Interviewer: What surface does this nanobody cover?

Designer: A patch of strands, loops and one helix on the FAD-binding PCMH-type domain of Legionella pneumophila UDP-N-acetylenolpyruvoylglucosamine reductase. All structures and binding outcomes here are computed predictions, not measurements.

Interviewer: The target sequence is: VGGPAARLYKPANIDDLALFLSRLPFDEPLLWLGLGSNSLIRDGGFSGTVILTQGCLKEMTLLSDNCIRVEAGVSCASMARFSARNNLSGGEFWAGIPGTMGGALRMNAGCHGGETWQSVIEVQTINRRGEIRTRKPEEFEVAYRHVAGLGDEWFISAKLQLSPG

The starting nanobody is: QVQLQESGGGLVQAGGSLRLSCAASGQTSSIDAMGWFRQAPGKEREFVALIILRDGSAYYADSVQGRFTISRDNAETTVYLQMNSLKPEDTAVYYCAALEPVPSVDDKPKSYWGQGTQVTVSS

The two are predicted to dock like this:
């Protein structure tokens, strides 16, 4: 039965996402699914793309100097467990935050014991052309439940500074 | 090939409720998401709700958040849309959609659509 062509896309990794977006027609409607998704399906309906990030983009990497690189699709609860498993402190509050680290970055999510941007030392963002930027916290206005300065981009990863034991 | 059959539409007064159903049949094993889109006269088809079949994660358009609930029956590849607190602007033909993921923008979109079911909300 005839209907608009709709594409479901599940990124395999950040490089795959960047390549996908770089080849997408600029005016194609995007619908990002996950915490912080605000994309609308645009006029042309036939070519709308749904991007699923939760459960995708889920890498966490322990770095030197008690840092963790976390991708936006990782749940906050998983981040808290990963931090504890690696004998790092300062991330316990993420256990009380629903949703993904990408959503937590977008809203400076927090609860008793902290808020997300306290730990952020850099982020990666991507725009709809698939261009990735590394940005520093001073480029953003961050306050209680508020993050401005992102523009027409999405958070895809963050480097977080935590404390030993 | 996947076939979708909607049911449950009708006429309802504002503030009322309806429950839509969509049953998928055929080669359904590669369907990863199912959901609902709607189209009012003279307007383009717009997103309403989507559920990921593997884990039950649900997503909603801002205009229906808090009023509509999408759910699924795992055994039958059937999804439901419970529509509460209906408003006249919810009047539309509601289409069930099933989506199969594609890895690249070069791949032909793999979406399947039902014939639609009319929902009319009178004031």
């Amino acid at each position: 039965v005839g209907g608009p062509a709709a594409r479901l896309y599940k990124p395999a990794n950040i490089d795959d996402l960047a390549l996908f977006l770089s080849r997408l027609p600029f005016d194609e409607p995007l619908l990002w699914l996950g915490l912080g998704s605000n994309s609308l399906i645009r006029d042309g309906g036939f070519s709308g793309t749904v991007i699923l990030t939760q459960g995708c983009l889920k890498e966490m990497t322990l770095l030197s100097d008690n840092c963790i690189r976390v991708e936006a699709g990782v749940s906050c609860a998983s981040m808290a467990r990963f931090s504890a498993r690696n004998n790092l402190s300062g991330g316990e509050f993420w256990a009380g935050i629903p949703g993904t680290m990408g959503g937590a970055l977008r809203m400076n999510a927090g609860c008793h014991g902290g808020e997300t941007w306290q730990s952020v030392i850099e982020v990666q963002t991507i725009n709809r052309r698939g261009e990735i930027r590394t940005r520093k916290p001073e480029e953003f206005e961050v306050a209680y439940r508020h993050v401005a300065g992102l523009g027409d981009e999405w958070f895809i990863s963050a480097k977080l500074q935590l404390s030993p034991g | 090939q996947v076939q979708l059959q909607e049911s449950g539409g009708g006429l309802v007064q504002a503030g009322g409720s309806l429950r839509l159903s969509c049953a998928a049949s055929g080669q359904t094993s590669s369907i990863d998401a199912m959901g609902w889109f709607r189209q009012a006269p003279g307007k383009e088809r717009e997103f309403v709700a989507l559920i990921i079949l593997r884990d039950g994660s649900a997503y909603y358009a801002d205009s229906v958040q808090g009023r509509f609930t999408i759910s699924r029956d795992n055994a039958e590849t059937t999804v439901y849309l419970q529509m509460n607190s209906l408003k006249p602007e919810d009047t539309a033909v509601y289409y069930c959609a099933a989506l199969e993921p594609v890895p690249s923008v070069d791949d032909k979109p793999k979406s399947y659509w039902g014939q639609g079911t009319q929902v009319t909300v009178s004031s």

Numbering sequentially along each chain, how do they meet?

Designer: The binder's CDR3 loop lies along target Ala5 to Lys10 and reaches target Phe20 and Arg23. CDR1 contributes a salt bridge, while CDR2 and the framework cover mostly nonpolar residues.

Interviewer: Does changing the binder with p.Ala58Leu and p.Ser111Tyr reduce binding?

Designer: Yes, predicted binding drops, so the start remains the parent, our best design so far. In CDR3, Ser111 hydrogen-bonds to the backbone of target Ala6, while Ala58 in CDR2 has no lasting contact. The variant cannot be placed reliably, leaving the cause unclear.

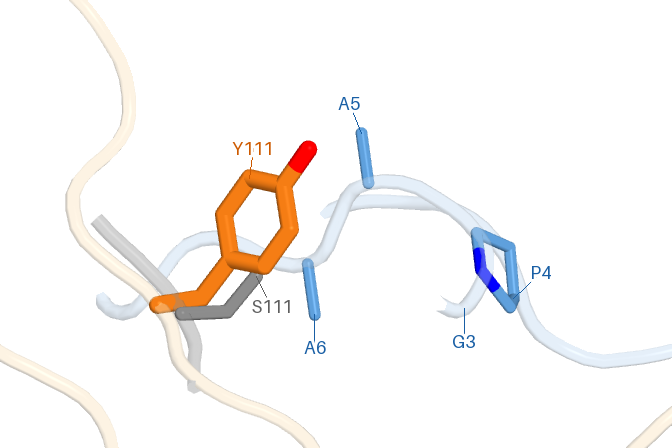
The binder change p.Ser111Tyr is shown with the old side chain gray, the new one orange and target Gly3 to Ala6 blue. Only one of the repeated predictions is pictured each time, with dashes for its possible hydrogen bonds; the discussion ignores those that don't recur across predictions.

Interviewer: Do p.Arg54Tyr, p.Ala58Leu, p.Val105Pro and p.Asp107Glu weaken or strengthen the association?

Designer: They strengthen it in the model, and this variant becomes the parent. Binder Glu107 gains a backbone hydrogen bond with target Arg7, which aspartate only grazes, and Pro105 keeps valine's contacts. Binder Tyr54 and Leu58 add little direct contact, but framework Glu44 and Tyr60 now reach the target. No single change can take the credit.

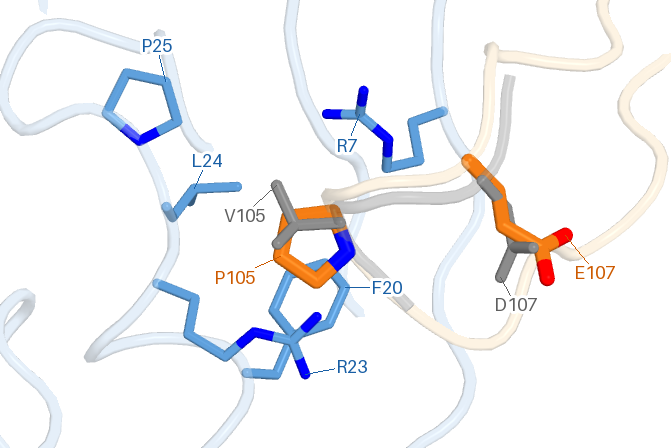
Changes p.Val105Pro and p.Asp107Glu appear with target Arg7, Phe20, Arg23 and Leu24.

Interviewer: Do p.Tyr59Phe and p.Ser111Lys sacrifice binding strength?

Designer: Yes, predicted strength is sacrificed. Without its hydroxyl, CDR2 residue 59 loses a hydrogen bond to target Gln54, and the ring leaves target Leu33 and Leu52 as the binder shifts. Binder Lys111 loses the bond to target Ala6. Either loss could matter.

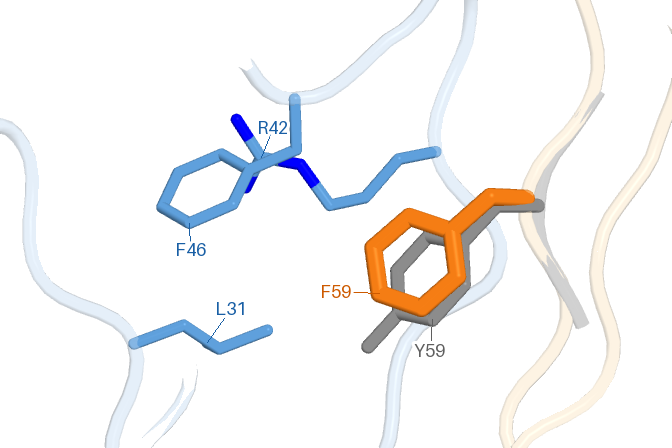
Change p.Tyr59Phe appears with target Leu31, Arg42 and Phe46, the parent overlaid on the new pose.

Interviewer: With p.Tyr54Leu, p.Ser57Arg, p.Val102Gln and p.Ser111Tyr, do we lose affinity?

Designer: Yes, predicted affinity falls sharply. The parent's Val102, in CDR3, rests against target Arg7 and pairs backbones with target Leu8. Valine favors an extended backbone, so glutamine may support that pairing less well, but there is no dependable structure to check.

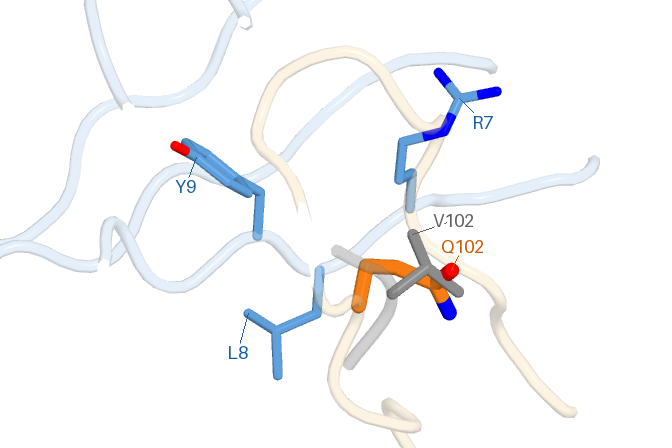
Change p.Val102Gln is overlaid on the parent's pose beside target Arg7, Leu8 and Tyr9.

Interviewer: Does the variant with p.Asp32Glu, p.Ala33Ser, p.Tyr59Leu and p.Pro109Tyr bind more tightly than the parent?

Designer: No, modelled binding is far weaker, and its placement is uncertain. In the parent, Asp32 in CDR1 forms the salt bridge with target Lys10, Tyr59 bonds to target Gln54, and Pro109 in CDR3 lies against target Ala5 to Arg7. Disturbing all three loops together may be too much.

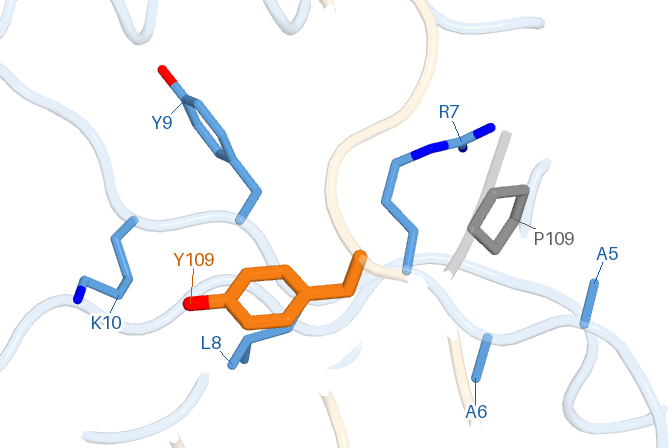
Change p.Pro109Tyr is overlaid on the parent's pose beside target Ala5 to Lys10.

Interviewer: Do p.Asp32Ile, p.Tyr54Leu, p.Ser57Asp and p.Ser104Pro reduce binding?

Designer: Yes, a large reduction is predicted, with no trustworthy arrangement. Isoleucine cannot form a salt bridge with target Lys10. The other three positions only brush the target in the parent, although proline could also distort CDR3.

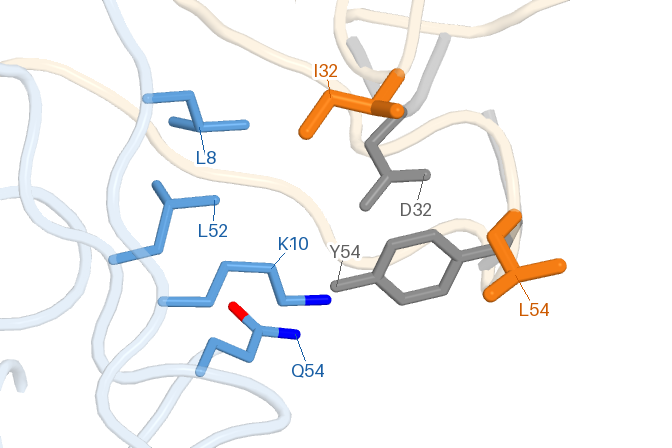
Changes p.Asp32Ile and p.Tyr54Leu appear with target Leu8, Lys10, Leu52 and Gln54.

Interviewer: Do p.Asp32Tyr, p.Ser104Gly, p.Pro105Ala and p.Glu107Thr weaken or strengthen the association?

Designer: They are predicted to weaken it greatly. The new contacts are unresolved, but the charge facing target Lys10 is gone, and alanine offers less surface than proline to target Phe20, Arg23 and Leu24. Glycine may also loosen the loop.

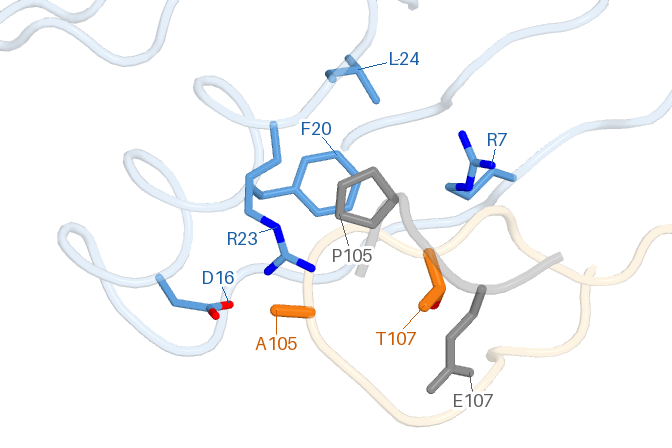
Changes p.Pro105Ala and p.Glu107Thr are overlaid on the parent's pose beside target Arg7, Phe20, Arg23 and Leu24.

Interviewer: Do p.Asp32Trp and p.Ser57His cost binding strength?

Designer: Yes, computed strength declines. Binder His57 gains a hydrogen bond to target Gln54, but Trp32 merely leans on target Lys10, and binder Pro101 loses its packing against target Leu8 and Lys10. The added contacts apparently fail to repay those losses.

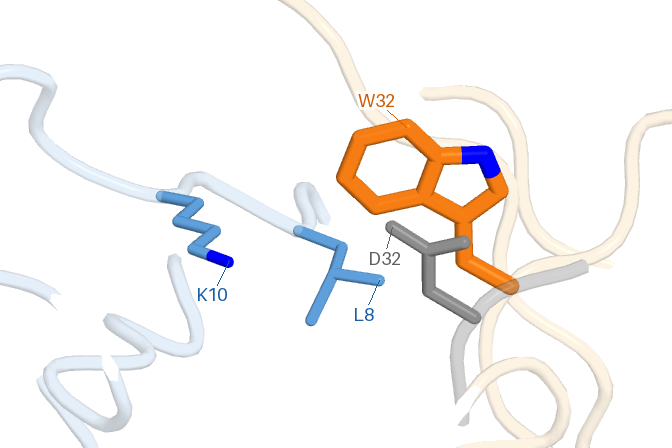
Change p.Asp32Trp appears with target Leu8 and Lys10.

Interviewer: If we make p.Leu50Tyr and p.Lys110Arg, do we lose affinity?

Designer: Yes, expected affinity falls. In CDR2, Tyr50 presses against target Leu31 and Val50, whereas leucine makes only light contact, but binder Tyr59 loses target Leu52. The larger ring may disturb nearby packing. CDR3 residue 110 skims target Ala6 either way.

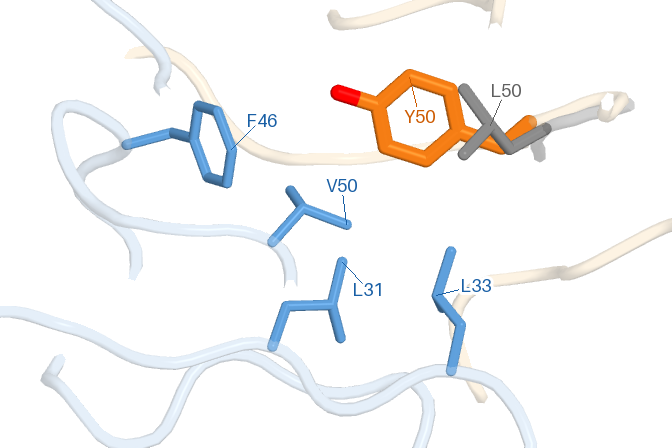
Change p.Leu50Tyr appears with target Leu31, Leu33, Phe46 and Val50.

Interviewer: Do p.Ile52Tyr and p.Tyr112Ser give tighter binding than the parent?

Designer: No, predicted binding is weaker. Binder Tyr52 keeps isoleucine's contact with target Leu52 and adds a hydrogen bond to target Lys10, while binder residue 112 has no stable contact before or after. The contacts don't explain this result.

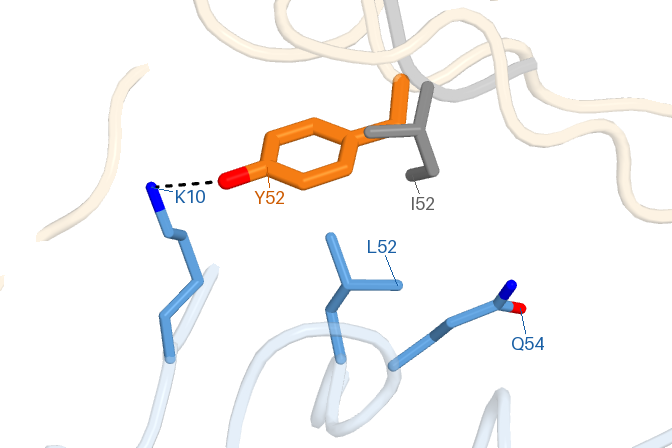
Change p.Ile52Tyr appears with target Lys10, Leu52 and Gln54.

Interviewer: Do p.Ala33Gln, p.Val102Ala, p.Ser104Trp and p.Lys110Val reduce binding?

Designer: Yes, severely in the prediction, which yields no reliable complex. Alanine trims the side chain lying against target Arg7, while glutamine and tryptophan add bulk where small residues graze the target. Lost packing and crowding are both plausible.

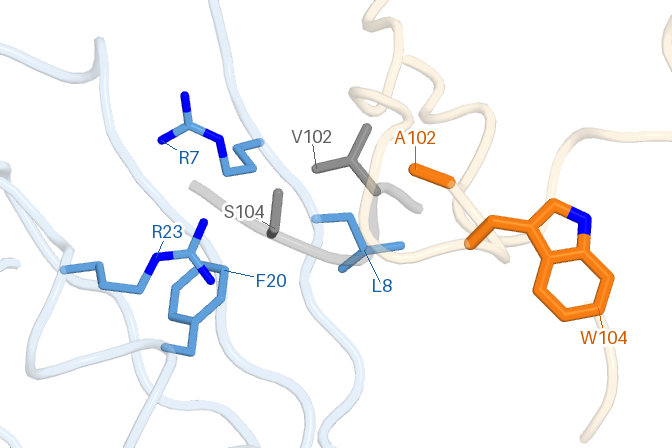
Changes p.Ser104Trp and p.Val102Ala are overlaid on the parent's pose beside target Arg7, Leu8, Phe20 and Arg23.

Interviewer: Do p.Asp32Tyr and p.Pro105Val weaken or strengthen the association?

Designer: They weaken it in the model. Binder Val105 keeps proline's contacts, while Tyr32 trades the salt bridge with target Lys10 for a hydrogen bond and packing. That points toward the missing charge, though binder Pro101 also loses target Lys10, and Glu107 its bond to target Arg7.

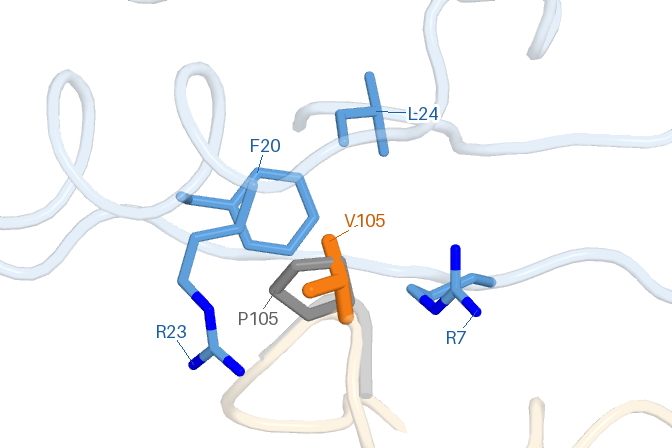
Change p.Pro105Val appears with target Arg7, Phe20, Arg23 and Leu24.

Interviewer: Do p.Pro103Arg and p.Ser111Tyr sacrifice binding strength?

Designer: No, predicted strength improves, and both changes enter the parent. Binder Tyr111 keeps the hydrogen bond to target Ala6 and extends its packing to target Ala5, while CDR3 residue 103 remains peripheral. The binder shifts, moving framework Phe47 from target Leu31 onto target Ile41 and Phe46. A broad ring may cover the small alanines well, though its effect isn't isolated.

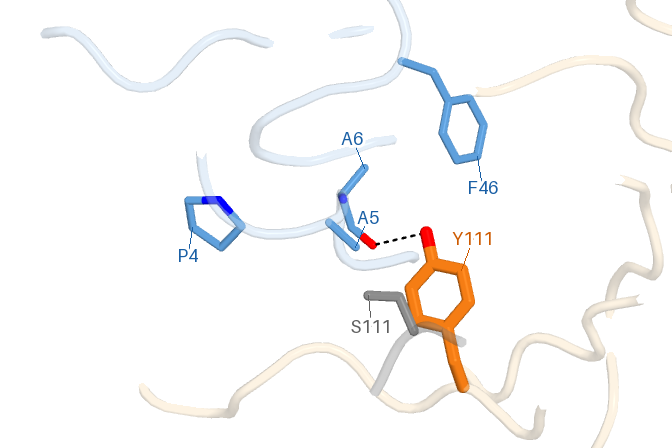
Change p.Ser111Tyr appears with target Pro4, Ala5, Ala6 and Phe46.

Interviewer: With p.Ser30Gly, p.Tyr54Ser, p.Leu58Ala and p.Tyr111Ser, do we lose affinity?

Designer: Yes, computed affinity falls. Binder Ser54 loses tyrosine's packing on target Gln54 and Gly55, and Ser111 gives up target Ala5. The binder shifts, taking its Phe47 off target Ile41 and Phe46. Positions 30 and 58 have little contact to lose, so the missing rings seem likelier causes.

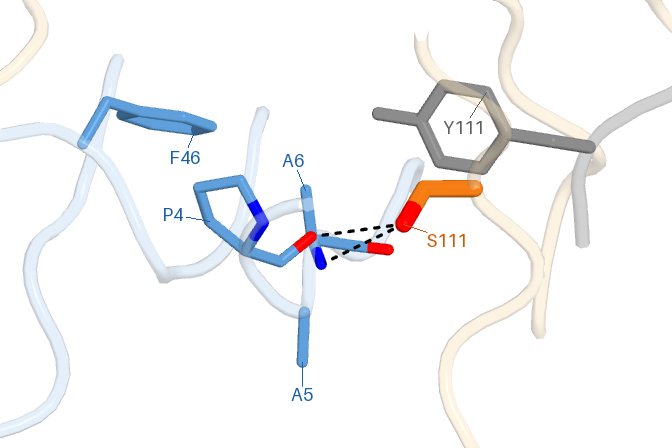
Change p.Tyr111Ser appears with target Pro4, Ala5, Ala6 and Phe46.

Interviewer: Does the variant with p.Asp32Ala and p.Ser104Gln bind more tightly?

Designer: No, it is expected to bind more weakly. Binder Ala32 loses the salt bridge to target Lys10. Binder Gln104 gains a hydrogen bond to target Arg23, but binder Asp106 loses its salt bridge to that arginine. One neutral bond probably cannot replace two charge pairs.

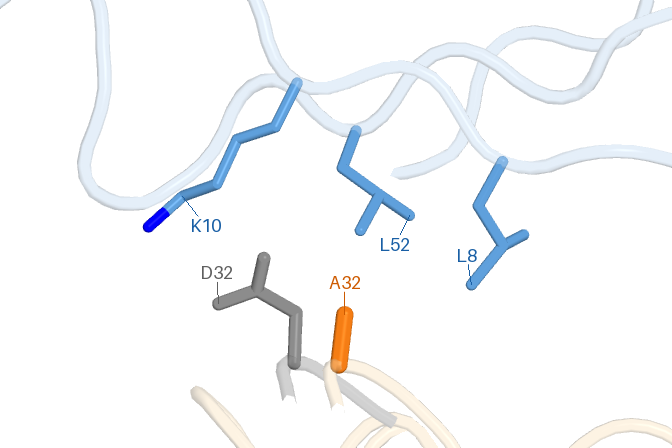
Change p.Asp32Ala appears with target Leu8, Lys10 and Leu52.

Interviewer: Do p.Asp32Pro, p.Leu50Phe, p.Glu107Ser and p.Tyr111Phe reduce binding?

Designer: Yes, predicted binding drops steeply. Proline removes the charge facing target Lys10 and may bend CDR1. The other changes alter residues touching target Phe46, Arg7, Ala5 and Ala6, but without a credible structure their effects are unknown.

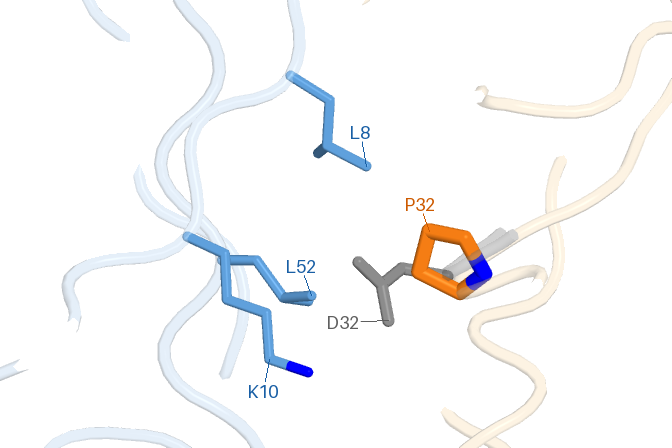
Change p.Asp32Pro is overlaid on the parent's pose beside target Leu8, Lys10 and Leu52.

Interviewer: Do p.Tyr54Ser and p.Leu99Phe weaken or strengthen the association?

Designer: They weaken the modelled association. In CDR3, Leu99 spans target Leu8 and Phe46, whereas phenylalanine touches target Ala6 and Leu8. The binder shifts, its Phe47 leaves target Ile41 and Phe46, and its residue 54 again loses packing. Either change could be responsible.

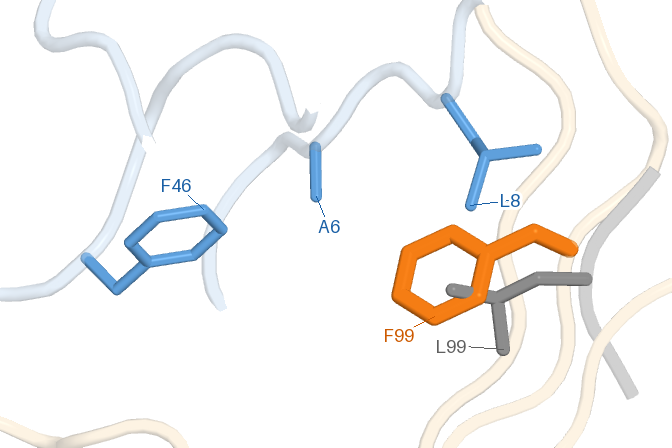
Change p.Leu99Phe appears with target Ala6, Leu8 and Phe46.

Interviewer: Do p.Arg103Pro and p.Pro105Val sacrifice binding strength?

Designer: No, predicted strength improves, and both reversions are kept. Binder residue 103 still brushes target Tyr9 and Phe20, and Val105 retains proline's contacts, so local contacts don't explain the gain. Elsewhere, binder Tyr54 gains a hydrogen bond to target Lys58, which may help, although some packing on target Tyr9 and Leu52 is lost.

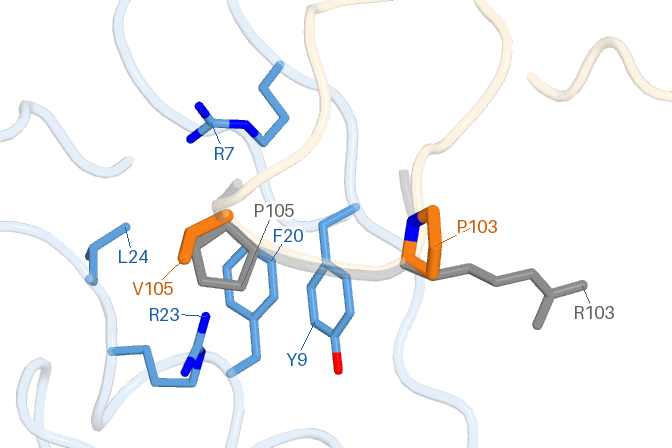
Changes p.Pro105Val and p.Arg103Pro appear with target Arg7, Tyr9, Phe20, Arg23 and Leu24.

Interviewer: Which design is best overall?

Designer: That last variant, predicted to bind far better than the start, with a confidently modelled interface. It carries p.Arg54Tyr, p.Ala58Leu, p.Asp107Glu and p.Ser111Tyr. Two of those fare worse as a pair on the starting design, so context matters.

Its sequence is: QVQLQESGGGLVQAGGSLRLSCAASGQTSSIDAMGWFRQAPGKEREFVALIILYDGSLYYADSVQGRFTISRDNAETTVYLQMNSLKPEDTAVYYCAALEPVPSVDEKPKYYWGQGTQVTVSS

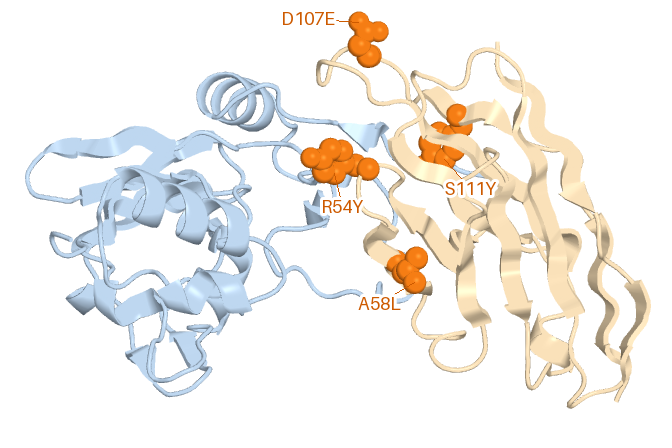
The whole final complex shows the target pale blue, the binder pale orange and side chains differing from the start as orange spheres.

Interviewer: So what does this target want from a binder?

Designer: The predictions favor a CDR3 that follows target Ala5 to Lys10, with nonpolar Leu99, Pro101, Val102 and Pro109 for packing, backbone hydrogen bonds at Val102 and Glu107, and Tyr111 over the alanines. At the target helix, they favor compact Val105 against target Phe20 and acidic Asp106 opposite target Arg23.

In CDR1, they favor Asp32 facing target Lys10. Every variant replacing it fares worse, even with glutamate, though always alongside other changes. In CDR2, they favor aliphatic Leu50 and Ile52, plus tyrosines at 54 and 59 that both pack and hydrogen-bond. Framework Phe37 and Phe47 cover target Phe46, while binder Tyr60 and Asp62 pair backbones with the target loop around Ile41.

They disfavor combinations that remove the salt bridges, strip away those tyrosines, replace binder Val102, or put aromatic rings at binder positions 50, 52 or 99, even when new contacts appear.